# Minibinder mutations against a Gnk2-homologous domain-containing protein

The target is a Gnk2-homologous domain-containing protein.

Target sequence: MGKTIHQLQIFLQTNVTNMPYSNYLAISSVFFFLFSSSFFFSTKATPIYTSHVCTDSTKNQPNTTFQTNLNLLLSSLSSLSSNATEPTQFYKTTIATETPNPVKGLFLCRGDTLASACYDCVTTAATDLKRWCPVQKEAIIWYDVCMVRYSNHYLNNIVPKLRM

Starting binder sequence: MEAKEILERGIELYEEIVELGEDDVEELDELIEKITEALDELREILEENSSDEAKTGEIKYYKKVLFQRFNAGLRKAFQKREQQ

In silico complex, binder last:
Amino acid sequence: MGKTIHQLQIFLQTNVTNMPYSNYLAISSVFFFLFSSSFFFSTKATPIYTSHVCTDSTKNQPNTTFQTNLNLLLSSLSSLSSNATEPTQFYKTTIATETPNPVKGLFLCRGDTLASACYDCVTTAATDLKRWCPVQKEAIIWYDVCMVRYSNHYLNNIVPKLRM
Amino acid sequence: MEAKEILERGIELYEEIVELGEDDVEELDELIEKITEALDELREILEENSSDEAKTGEIKYYKKVLFQRFNAGLRKAFQKREQQ
């Protein structure tokens, strides 16, 4: 693979000096198109990971029902972060209330973020939580523009105790 | 309730998180819920005053301050507990 790239560079250098003008324009157009495509993709801001905690990891075992409910929760958080007309800076939800495998979660986006940046961050967080906390029933992750938390513990206290 | 008063309450909750020492995950989750309620109140005031640029700007600034303080405090609290 690296030798092929080097041979292509030599070929282009030699043939550019002998090419008709129309071939030079075609090569330039292809390079411009590839560069433009990369530029568009690289201008989209990506969330910058800060830290995470996988809580209670030593006592957890794989649980298919809990993982299904967690996947639904994380998908719901991602969908809610993309609300088009009123970008939500904070949202919480609960999956499987009143069952043996409930899960509650929330996201918080920085107040100066666009809805698309919030969505990208929460979606990235959902993916990273599944990778980095694969068996934990509680976890939290922070990025520069968002935070995502899930737990099965505070579902026992989901009623607000005091409004501020 | 005025937006400034909500910010001041949120800062007091941040100070509680820093001082708590992370004795119990449920206490941290209760503080998280209280701070998120304060942020939601600021969102409601923002929506009610969306035509007032000065008030909207003030409220957005308060939400940003709470986000930054809240996440910094929580990160320290959870990381201390993990290390113990």

All structures and effects on binding are computed, not measured.

1. E33->D/K64->L. Predicted outcome: loss of affinity relative to the starting design. Binder E33 originally forms a salt bridge with target K92, and binder K64 another with target D112. Shortening one side chain and removing the other's charge could disrupt both, but the variant cannot be placed reliably on the target.

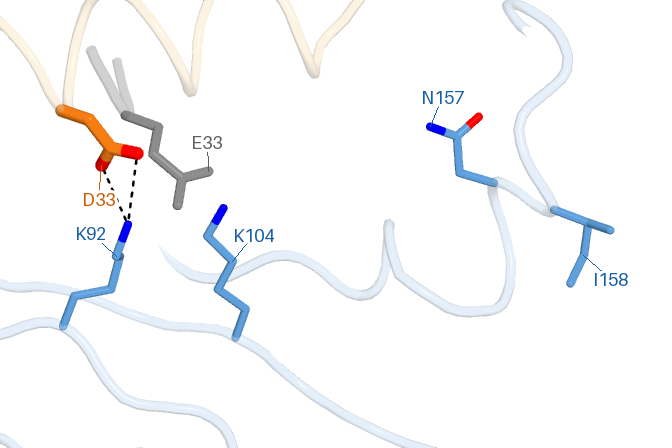
E33->D near target K92 and K104, with the old side chain gray, the new one orange and target residues blue. Each close-up shows one of several predicted models, with close polar atoms joined by dashes; some don't hold up in repeat predictions, and the text doesn't count them.

2. Between the starting design and R75->K, the better predicted binder is the starting design. Binder R75, on helix 3, lies against target T50 and W142. Lysine keeps the charge yet yields no dependable pose, suggesting that arginine's reach or flat guanidinium group matters.

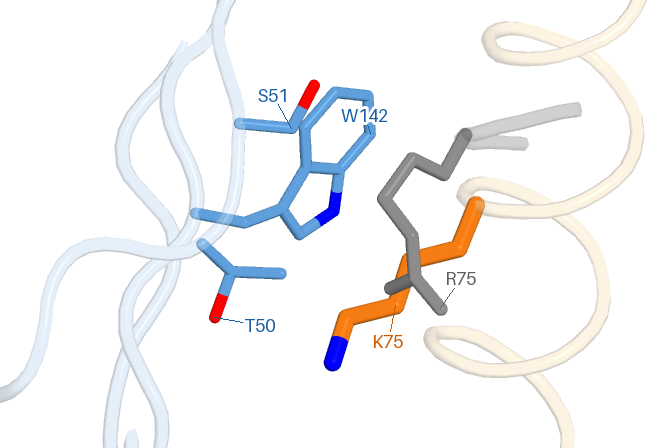
R75->K with target T50, S51 and W142.

3. With L74->D, modelled binding comes out weaker than for the starting design. The helix 3 leucine rests on target W142. The variant's placement is uncertain, but burying a carboxylate against that ring is probably costly.

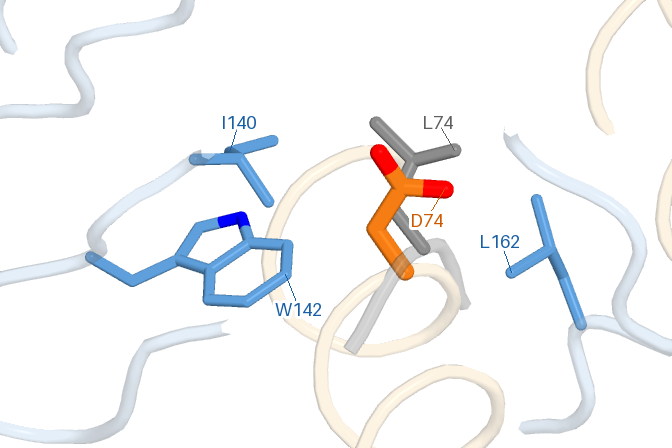
L74->D with target I140, W142 and L162.

4. E33->Q/E41->M/E47->L. Predicted outcome: loss of affinity. These helix 2 mutations remove both the charge pairing binder E33 with target K92 and a possible repulsion between binder E47 and target E86. Binder E41 has no stable contact. Without a trustworthy new pose, the cause remains open.

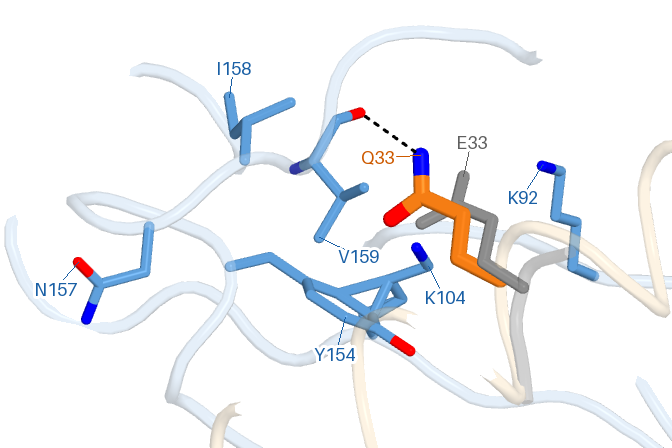
E33->Q with target K92, K104 and Y154.

5. Between the starting design and L39->Q, the better predicted binder is the variant, by far. The helix 2 leucine sits against target L108, whereas glutamine only grazes target L108, C109 and G111. The binder shifts: its K63 hydrogen-bonds to the target G111 backbone, its E82 meets target V53, and its D29 escapes the like charge of target E138, although its K64 loses the bridge to target D112. The gain may owe more to this repositioning than to glutamine's own sparse contacts. This becomes the best design so far.

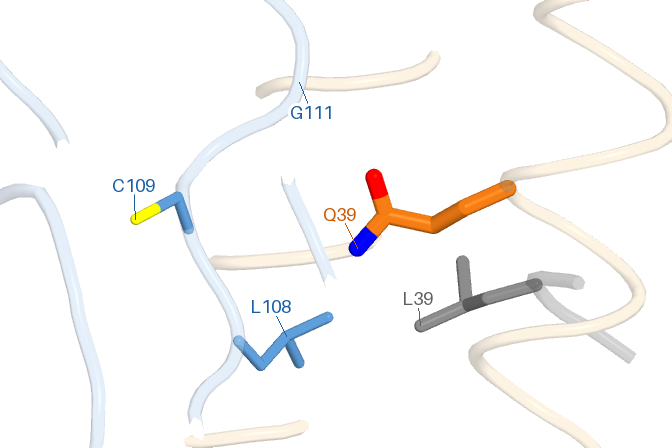
L39->Q with target L108, C109 and G111.

6. With K63->F, computed binding comes out stronger than for the best design so far. This helix 3 position trades its hydrogen bond to target G111 for ring packing over target G111 and D112. Binder R43 now bonds to that backbone, and binder Q39 settles against target R110 and G111, while binder N71 loses a hydrogen bond to target W142. A flat ring plausibly suits the backbone that glycine leaves exposed. The mutation is kept.

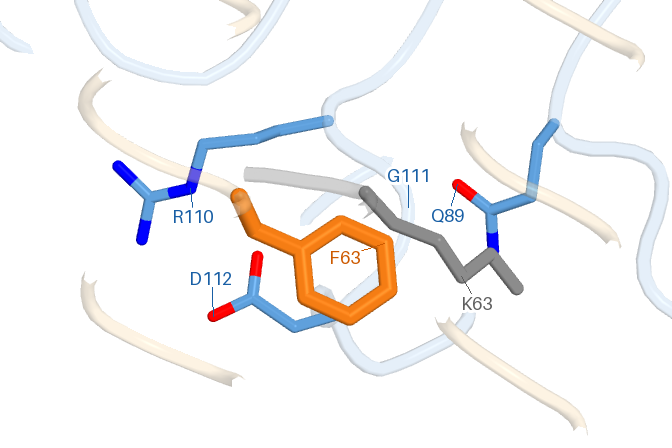
K63->F with target R110, G111 and D112.

7. Y14->A/F78->M/E82->A. Predicted outcome: gain of affinity. Methionine retains the phenylalanine's contacts with target I140, W142 and R149 and adds target V53, while binder L74 reaches target I140. Binder A82 still touches target T55, giving up glutamate's hydrogen bonds but also its like-charge encounter with target D56. Binder position 14, on helix 1, has no lasting contact either way. Flexible packing or reduced repulsion could explain the gain, and all three mutations carry forward together.

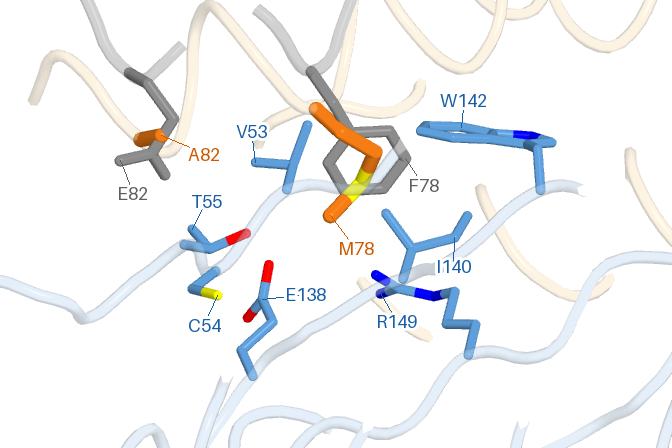
F78->M/E82->A with target V53, T55, I140 and W142.

8. Between the best design so far and Q39->W, the former is the far better predicted binder. By this stage binder Q39 hydrogen-bonds to the backbone of target C109 and G111. Tryptophan instead leans on target F90 and L108, and that hydrophobic contact apparently cannot replace the polar attachment.

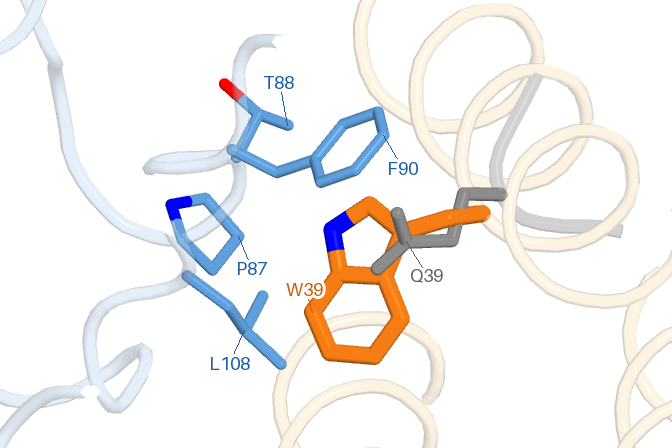
Q39->W with target F90 and L108, the old binder laid onto the new pose.

9. With V25->L/V65->E, predicted binding comes out stronger, and both mutations are kept. Leucine on helix 2 touches target H153 and Y154 as valine does, and binder position 65 makes no persistent contact in either form. Binder Q39 gains a hydrogen bond to target Q89 and binder F70 meets target L108, while binder M78 leaves target V53 and R149. The mutated residues' own contacts do not explain the gain.

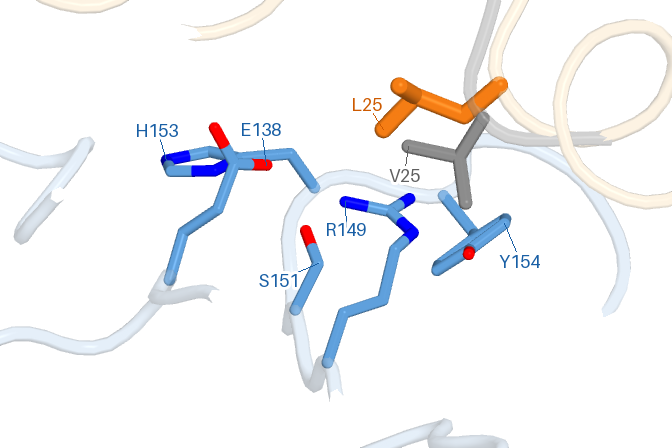
V25->L with target H153 and Y154.

10. E33->W/L74->G/R75->Y. Predicted outcome: loss of affinity. Tryptophan stays against target F90 but forfeits the salt bridge to target K92. Glycine gives up nearly all of leucine's packing with target I140, W142 and M147. Tyrosine extends beyond target W142 to target S51 and V53, seemingly too little compensation.

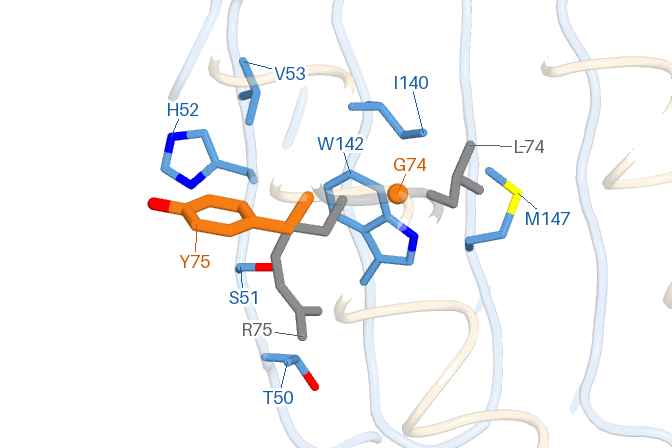
R75->Y/L74->G with target S51, V53, I140, W142 and M147.

11. Between the best design so far and K60->R/Q79->L, neither is predicted to bind better. Two glancing contacts become firmer: arginine forms a salt bridge with target D112, and leucine rests on target V53. These may be too exposed to add much, and neither mutation is kept.

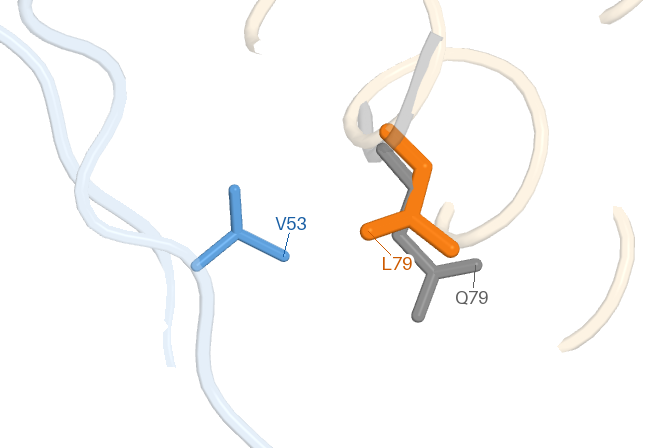
Q79->L with target V53.

12. With Q39->M/F63->L/R81->D, modelled binding comes out far weaker. Methionine touches target L108 but loses glutamine's hydrogen bonds to target Q89, C109 and G111. Leucine covers target G111 but not D112, and aspartate abandons arginine's contact with target T55 and salt bridge to target E138. Design 8 makes binder position 39 a likely contributor, though all three may matter.

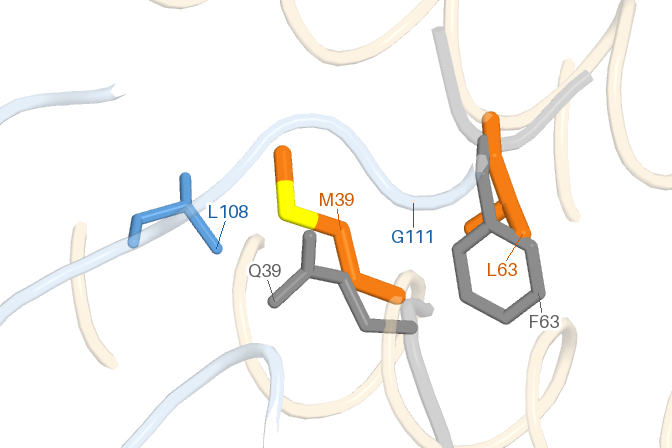
Q39->M/F63->L with target L108 and G111, the old binder laid onto the new pose.

13. E33->I/F67->H. Predicted outcome: loss of affinity. Isoleucine keeps contact with target F90 but cannot pair with target K92. On helix 3, histidine hydrogen-bonds to the backbone of target Y143 and D144 but loses phenylalanine's packing against target L108 and C109. This patch may prefer a nonpolar ring, although the missing salt bridge could also account for the result.

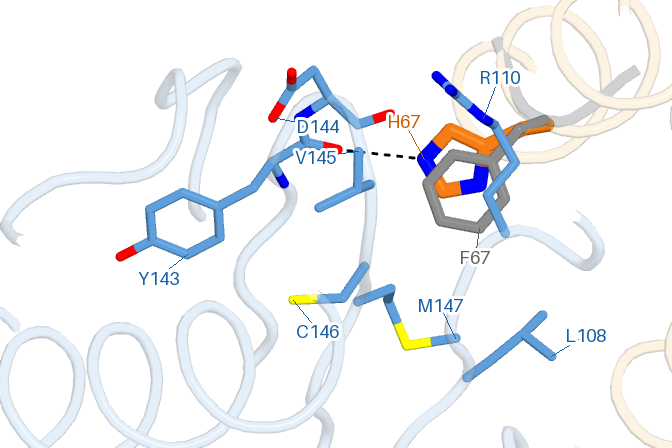
F67->H with target L108, R110, Y143 and D144.

14. Between the best design so far and E33->Q/R75->I/R81->S, the former is expected to bind far better. Glutamine loses the salt bridge to target K92, and serine the one to target E138. Isoleucine still touches target W142 and adds target S51. Losing a charge pair on each helix plausibly hurts, and design 2 suggests that replacing binder R75 does too.

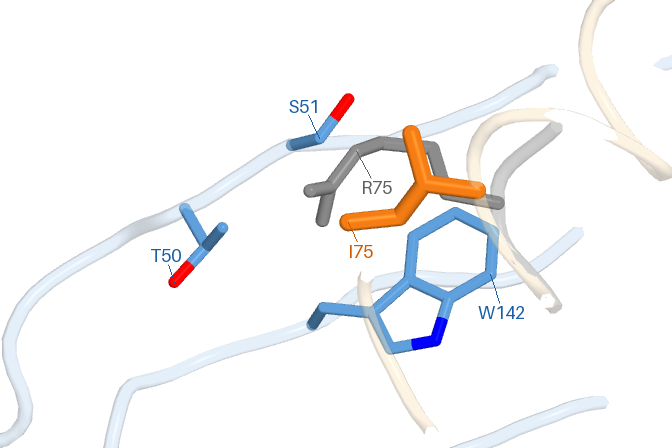
R75->I with target T50, S51 and W142.

15. With F63->W, computed binding comes out about equal to the best design so far. The larger ring covers the same target residues, G111 and D112, while binder Q39 loses its packing against target G111. Extra ring area seems to bring no net benefit, and phenylalanine stays.

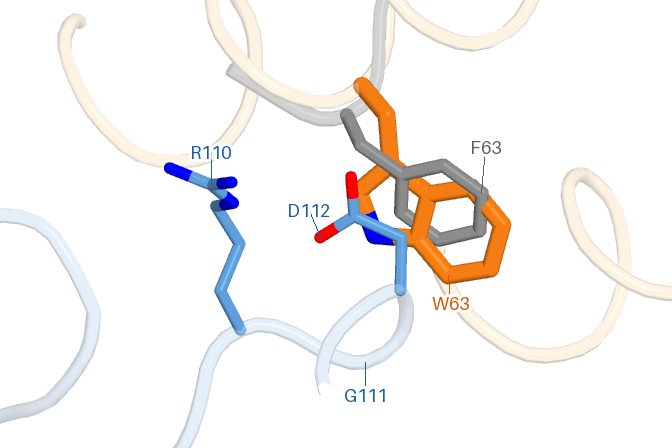
F63->W with target R110, G111 and D112.

16. A82->L. Predicted outcome: essentially no change in affinity. Near the end of helix 3, alanine touches only target T55. Leucine adds target V53, C54 and E138, plus a main-chain hydrogen bond with target D56. The contacts do not explain why this fails to help, and alanine stays.

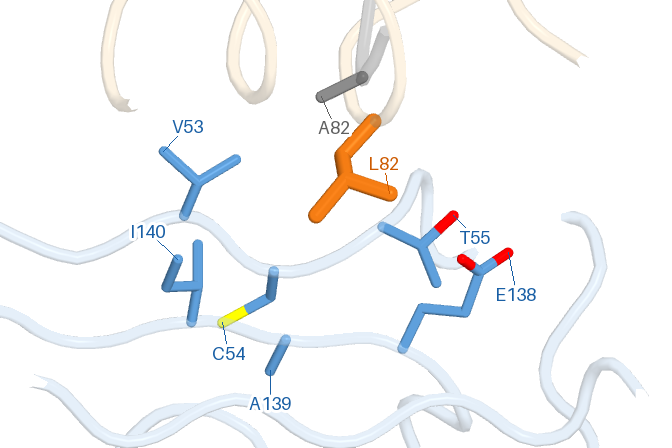
A82->L with target V53, C54, T55 and E138.

The best design overall is design 9, carrying Y14->A/V25->L/L39->Q/K63->F/V65->E/F78->M/E82->A. Its interface is confidently modelled, and its predicted binding is far stronger than the starting design's.

Final binder sequence: MEAKEILERGIELAEEIVELGEDDLEELDELIEKITEAQDELREILEENSSDEAKTGEIKYYFKELFQRFNAGLRKAMQKRAQQ

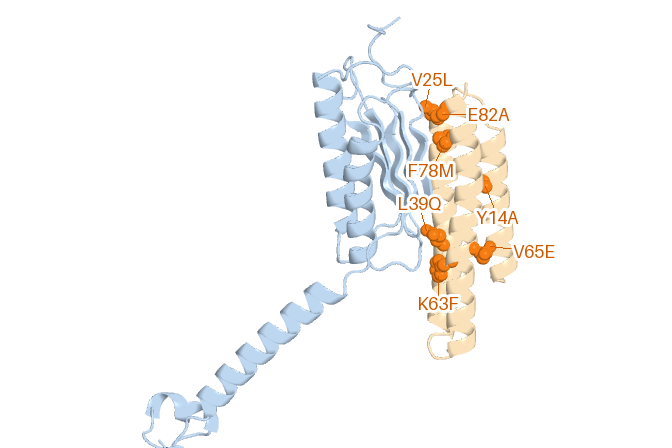
The final complex, with the target pale blue, the binder pale orange and side chains that differ from the start as orange spheres.

The predictions favor a binder that holds the target's C109 to D112 segment with both polar and aromatic side chains. Binder Q39 and R43 hydrogen-bond to its backbone, while phenylalanine or tryptophan at binder position 63 lies over it. Glutamine at 39 has the clearest support, since leucine and tryptophan each fare far worse in single comparisons.

Across the target's strands, they favor nonpolar packing: binder F67 and F70 on target L108, and binder L74 and M78 on target I140 and W142, with binder R75 alongside. Around this core, binder L25 meets target H153 and Y154, and charges are complementary: binder E33 with target K92, binder E26 and D29 with target K104, and binder R81 with target E138. Apart from L74 and R75, these binder preferences rest on combined mutations or modelled contacts alone.

The predictions argue against hydrophobic residues at binder position 39, an acid or probably glycine at 74, and replacing R75. Less certainly, they discourage giving up the salt bridges of binder E33 and R81. Extra contacts at binder positions 60, 79 and 82 bring no clear predicted gain.